User: The target is an archaeal 5-formyltetrahydrofolate cyclo-ligase.

Target sequence: MQQRLFHSSWYQDAHTILFYVSYNNEVHTHTMIQESLLQMKTVIVPKTDTQNKTLILSELSSWDDLYPGAYTILEPRDNRLRVIPFSQIDLCIIPGVVFDCKGNRVGYGGGYYDKLLKTRCHAHRIGLAFELQIVNSIPTETHDIQVEKIITEERTIECS

Starting minibinder sequence: MDYKDIMAAYLKEFSRRFKGSPYHHDVMQFFHDLILFVNSEKTLNRAFADPKFRALFGKLSDEEQQFLTNAYNRLLAWFRANR

Predicted structure:
């Protein structure tokens, strides 16, 4: 998956990239994040604000600034936050439990990414998934924001 | 309708219906495990019998328990019909 992402024009042209920090059985992003920092990309990672049910978007200066936070997911330490507006992000790497080939997804249910993506972002939206997470059809709702591409261990899906 | 489409539908409905659950994220993780590891009646039963899941299930509300029981029965019926 990393090579497919890194060789894409969307990654190569992106300056400021939002990565989810993978947890448990998610597609692993830890190496992607660290390599993106070495390539001098501006890497943005989320911190969950459970009180306000939002994502705080913080620039990550070093992998070592991450700490187990909400839901035991690694997130920036409070004293290392460098909050940035969503409007500065060029590329979003988006998690999900399931995806379909139309770019629909079901996330972990807090609505954090859906709320974020509804703020009229110019950023490209790429989902990372194992092929096992690709289903034929997901029931759609009028307000759901689709991903534009899905990268798996086998292919890149161009979502239409 | 394939069994993964059934899983996706229940996953989405759980996400919508039980947003306020203190165990919402844990149940969503369980659905993620179903997507990744269940492909038969045997693996379905193994997932629902798992001690970590049984501990979670016991903490859920009656409504959440009934929802997951309905999902189990629907998937079980699919696997039996599609042997």
């Amino acid at each position: 998956m990393q090579q497919r992402l890194f060789h894409s024009s969307w990654y190569q042209d992106a300056h400021t990239i939002l990565f989810y920090v993978s947890y448990n059985n998610e597609v692993h992003t830890h190496t992607m994040i660290q390599e993106s920092l070495l390539q001098m990309k501006t890497v943005i990672v989320p911190k969950t604000d459970t009180q306000n049910k939002t994502l705080i978007l913080s620039e990550l200066s070093s992998w070592d600034d991450l700490y187990p936070g909400a839901y035991t997911i690694l997130e920036p330490r409070d004293n290392r936050l460098r909050v940035i507006p969503f409007s500065q992000i060029d590329l979003c790497i988006i998690p999900g439990v399931v995806f379909d080939c139309k770019g629909n997804r079901v996330g972990y249910g807090g609505g954090y990414y859906d709320k974020l993506l509804k703020t009229r972002c110019h950023a490209h939206r790429i989902g990372l998934a194992f092929e096992l997470q690709i289903v034929n059809s997901i029931p759609t709702e009028t307000h759901d924001i689709q991903v534009e591409k899905i990268i798996t261990e086998e292919r890149t899906i161009e979502c239409s | 309708m394939d069994y993964k489409d059934i899983m996706a539908a229940y996953l989405k409905e759980f996400s919508r219906r039980f947003k306020g659950s203190p165990y919402h994220h844990d149940v969503m993780q369980f659905f993620h495990d179903l997507i990744l590891f269940v492909n038969s009646e045997k693996t379905l039963n193994r997932a629902f019998a798992d001690p970590k899941f049984r501990a979670l299930f016991g903490k859920l509300s009656d409504e959440e328990q009934q929802f997951l029981t309905n999902a189990y029965n629907r998937l079980l019926a699919w696997f039996r019909a599609n042997r």

All structures and outcomes here are computed predictions, with no assay behind them.

The binder's H25, in helix 2, rests against target Y71 and Y108. Is H25->F predicted to favour binding or disfavour it?

Model: It is predicted to favour it, and this mutant becomes the parent, the design on which further mutations are made. F25 keeps both contacts and adds target Y23. A nonpolar ring plausibly suits this cluster of loop tyrosines, at least in the starting design.

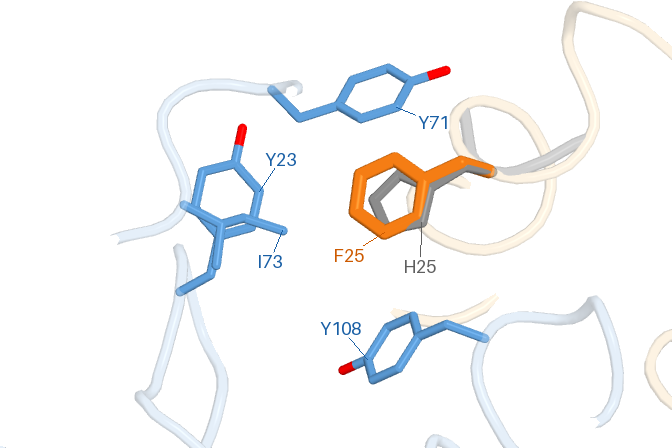
H25->F, with the old side chain grey, the new one orange, and target Y23, Y71, I73 and Y108 blue. Dashes in these pictures mark polar contacts in a single prediction; some don't hold up in repeat predictions, and the text doesn't count them.

User: Binder Q29, in helix 2, hydrogen-bonds to target N24 and lies against Y108. Is Q29->T expected to bind worse than the parent?

Model: No, it is predicted to be equivalent, so the parent stays. The shorter threonine only grazes both residues, suggesting that glutamine's contacts add little.

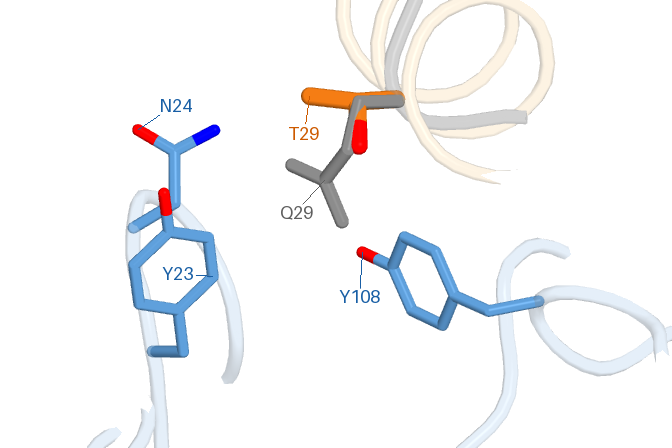
Q29->T beside target Y23, N24 and Y108.

User: Binder D5, in helix 1, hydrogen-bonds to the target backbone at N136 and S137, and also touches and hydrogen-bonds to the N136 side chain. Does D5->Q retain, exceed or fall short of the parent's predicted binding?

Model: It falls short. Q5 keeps the backbone bonds and still touches N136, but its side-chain partner becomes S137. This loop may prefer aspartate's charge or shorter reach.

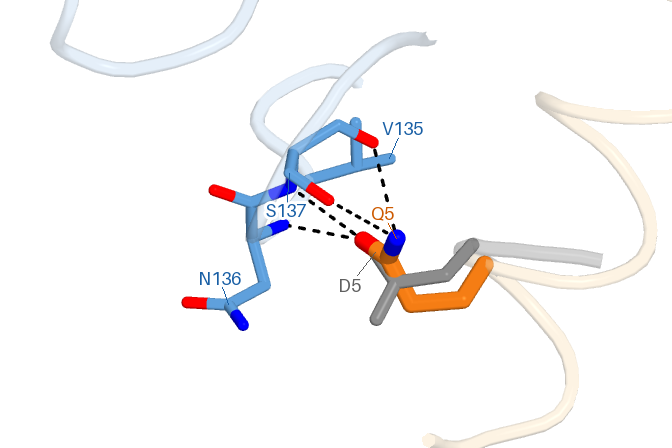
D5->Q beside target V135, N136 and S137.

User: Binder H32, in helix 2, contacts target N25, E26, V97 and Y108, with hydrogen bonds to Y108 and Q133. Does H32->L help or hinder modelled binding?

Model: It helps, and the mutation is carried forward. L32 sits against target N25, E26, V97 and Q133 without either hydrogen bond, while binder L36 trades target N25 for F130. A hydrophobic fit here seems to be worth more than histidine's polar bonds.

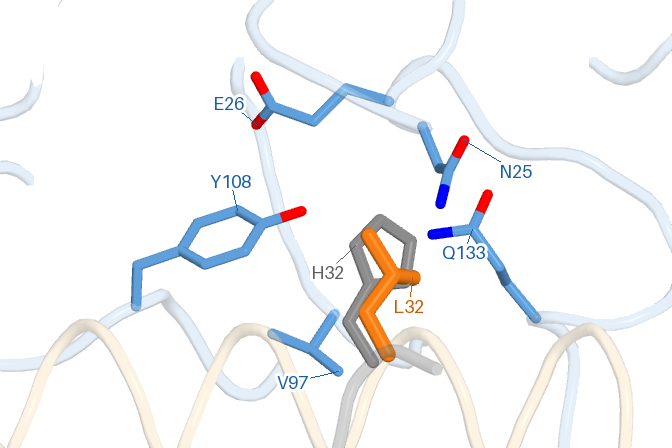
H32->L among target N25, E26, V97, Y108 and Q133.

User: Binder P22, in a loop, just brushes target Y71. Is the P22->W mutant predicted to bind worse than the parent?

Model: No, it comes out about level, and proline stays. Tryptophan finds no lasting contact with the target, which probably explains why its bulk adds nothing.

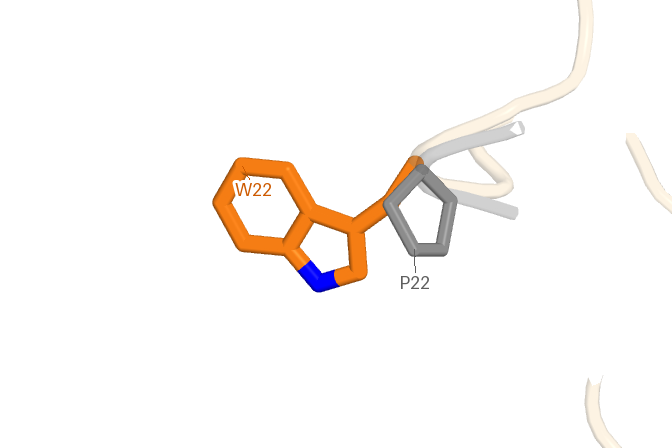
P22->W, with no target residue near enough to draw.

User: Back at binder D5, which hydrogen-bonds to target N136 and S137, does D5->H match, exceed or fall short of the parent's computed binding?

Model: It falls short. H5 loses the hydrogen bonds and only skims S137, and binder L32 loses touch with target N25. The ring probably cannot meet the loop's donors as a compact carboxylate does.

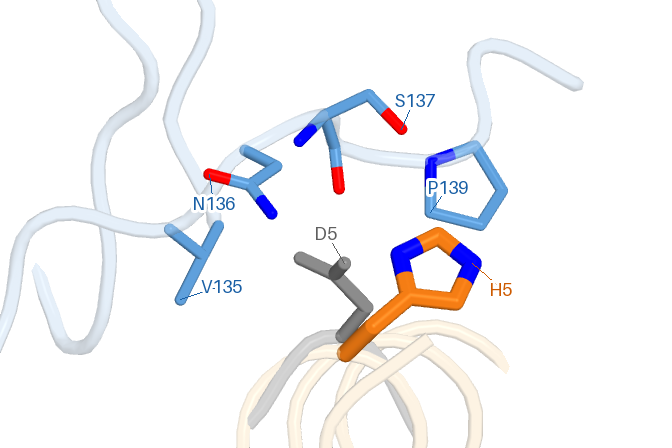
D5->H near target V135, N136, S137 and P139.

User: Binder D33, in helix 2, hydrogen-bonds to target N25. Does D33->N favour predicted binding or disfavour it?

Model: Neither, it seems, and the parent is unchanged. Asparagine also bonds to N25, so the negative charge appears unnecessary.

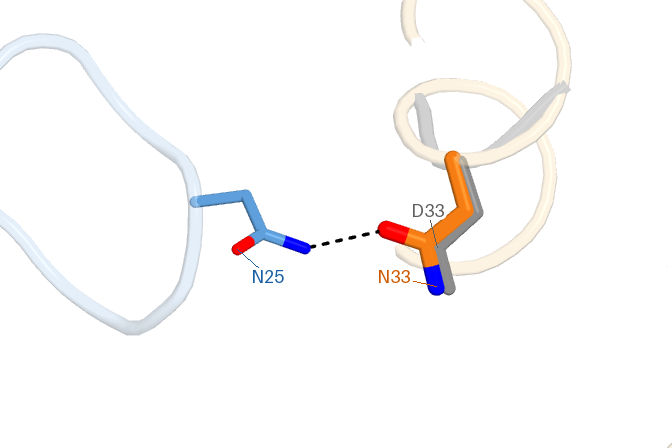
D33->N beside target N25.

User: Binder F25 now touches target Y23, Y71, I73 and Y108. Is the reversal F25->H expected to weaken binding?

Model: No, predicted binding is about the same, and F25 stays. Histidine reaches all three tyrosines, though not I73. Phenylalanine's earlier advantage may therefore depend on its surroundings: with binder L32 present, histidine also touches target Y23, which it missed at the start.

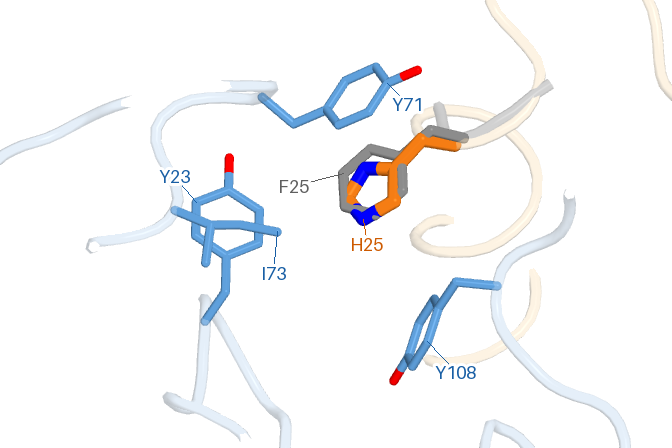
F25->H among target Y23, Y71, I73 and Y108.

User: D5->L replaces the binder aspartate bonded to target N136 and S137. Does it retain, exceed or fall short of the parent's modelled binding?

Model: It falls short. L5 leans on target V135 and S137 without hydrogen bonds. Binder A8 also loses target V135, and binder K12 loses its salt bridge to target D144. With glutamine and histidine also worse, the likely preference is for a short, charged hydrogen-bond acceptor.

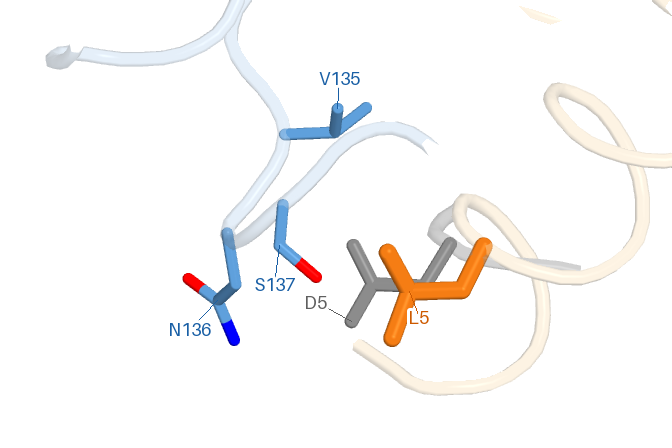
D5->L beside target V135, N136 and S137.

User: F25->W enlarges the binder ring lying against target Y23, Y71, I73 and Y108. Is that predicted to help binding or hurt it?

Model: Apparently neither, so the parent keeps F25. Tryptophan meets the same residues, suggesting that the cluster accepts rings of several sizes without rewarding extra bulk.

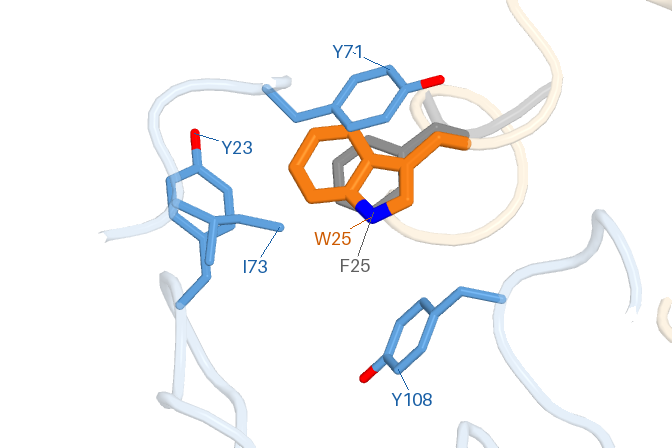
F25->W among target Y23, Y71, I73 and Y108.

User: Binder L36, in helix 2, nestles against target F130 and Q133. Is the L36->S mutant predicted to bind worse than the parent?

Model: Yes, far worse. Serine loses both contacts and scarcely reaches target L132, although binder I35 now touches that residue. A small polar side chain probably leaves uncovered the nonpolar surface that leucine buries.

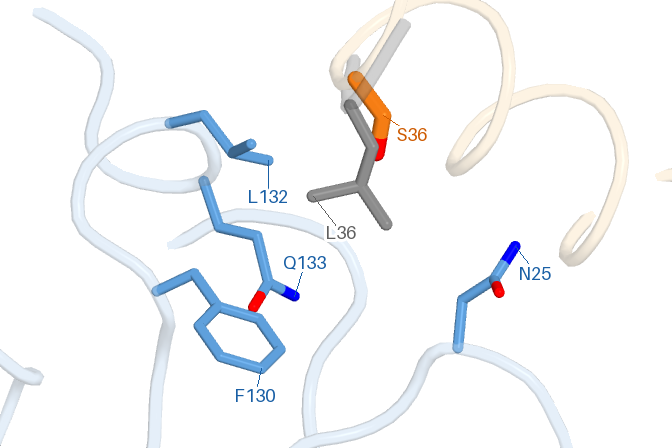
L36->S near target N25, F130, L132 and Q133.

User: Returning to binder D33 and its hydrogen bond with target N25, does D33->T retain, exceed or fall short of the parent's expected binding?

Model: It retains it, and D33 stays. Threonine makes only glancing contact with N25, so even the hydrogen bond looks dispensable.

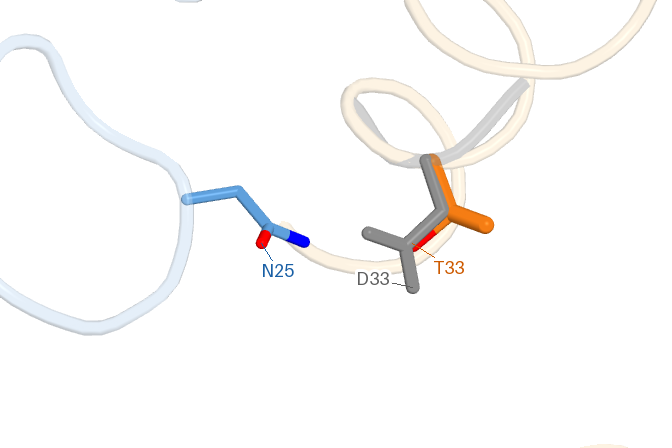
D33->T beside target N25.

User: Binder H24, in helix 2, lies against target G109. Does H24->V favour computed binding or disfavour it?

Model: It favours it, and this mutant becomes the parent. V24 still touches G109, while binder M28 gains contact with target V97. A compact nonpolar side chain may let the helix settle better against this loop.

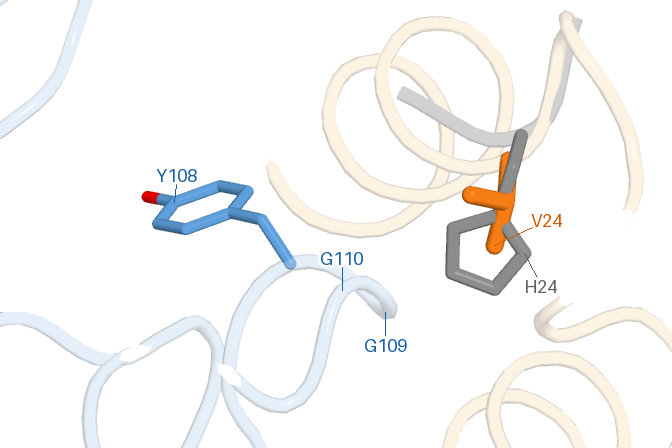
H24->V beside target Y108, G109 and G110.

User: Binder K4, in helix 1, hydrogen-bonds to the backbone of target L132. Is K4->I expected to bind worse than the parent?

Model: Yes, the predicted loss is large. I4 touches target V135 but loses the bond, and binder D5 loses its own to the backbone of target S137. Lysine's long reach and amine probably secure a backbone carbonyl and help position the neighbouring aspartate.

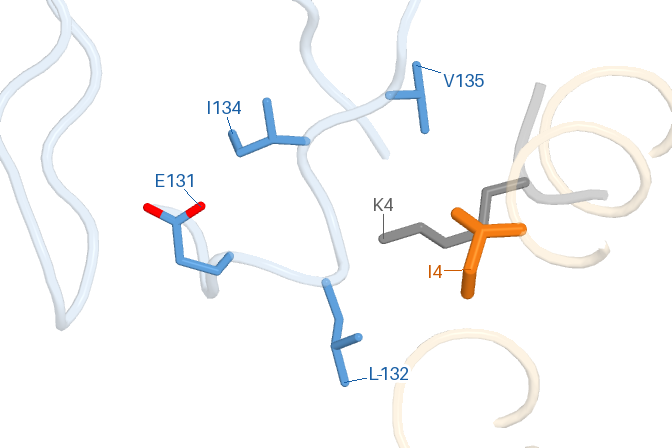
K4->I near target E131, L132, I134 and V135.

User: Binder F37, in helix 2, rests on target N25. Does F37->K keep, exceed or fall short of the parent's predicted binding?

Model: It roughly keeps it, so the parent stands. K37 hardly reaches N25, while binder K4 gains a hydrogen bond to the backbone of target I134 and binder L36 gains contact with target L132. The ring may contribute little, or those gains may offset its loss.

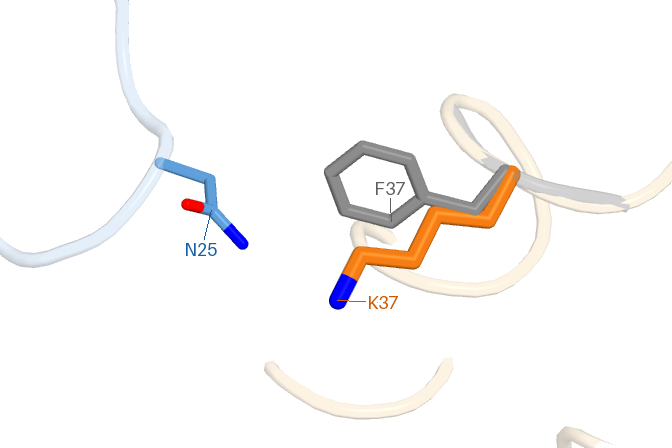
F37->K beside target N25.

User: Which design is best overall?

Model: The one carrying H24->V/H25->F/H32->L. Its predicted binding is far better than that of the starting design, and its interface is modelled with confidence.

Final sequence: MDYKDIMAAYLKEFSRRFKGSPYVFDVMQFFLDLILFVNSEKTLNRAFADPKFRALFGKLSDEEQQFLTNAYNRLLAWFRANR

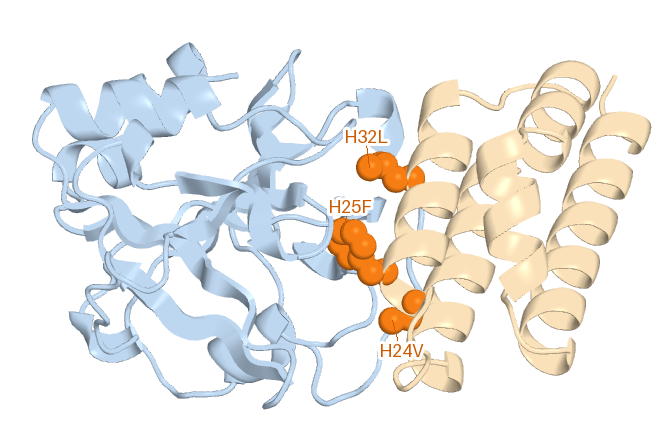
The final complex, with the target pale blue, the binder pale orange and the H24->V/H25->F/H32->L side chains as orange spheres.

User: What does this target want from a binder?

Model: On binder helix 1, the predictions favour specific polar anchors: lysine at position 4 for the backbone of target L132, and aspartate at 5 for target N136 and S137. Nearby, binder L11 covers target V97, V98 and V106, and binder K12 pairs with target D144, though no mutant tests either.

On helix 2, they favour mostly nonpolar packing: valine at 24 against target G109, leucine at 32 against target V97 and Q133, and leucine at 36 against target F130 and Q133. Position 25 suits a ring among the target's tyrosines, with phenylalanine, histidine and tryptophan comparable once binder L32 is present. Binder positions 22, 29, 33 and 37 tolerate the mutations tried, without gain.

The changes to avoid are those that disturb the anchors. Glutamine, histidine and leucine at 5 all lower predicted binding, and the largest losses come from trading the amine at 4 for nonpolar isoleucine or the leucine at 36 for small, polar serine.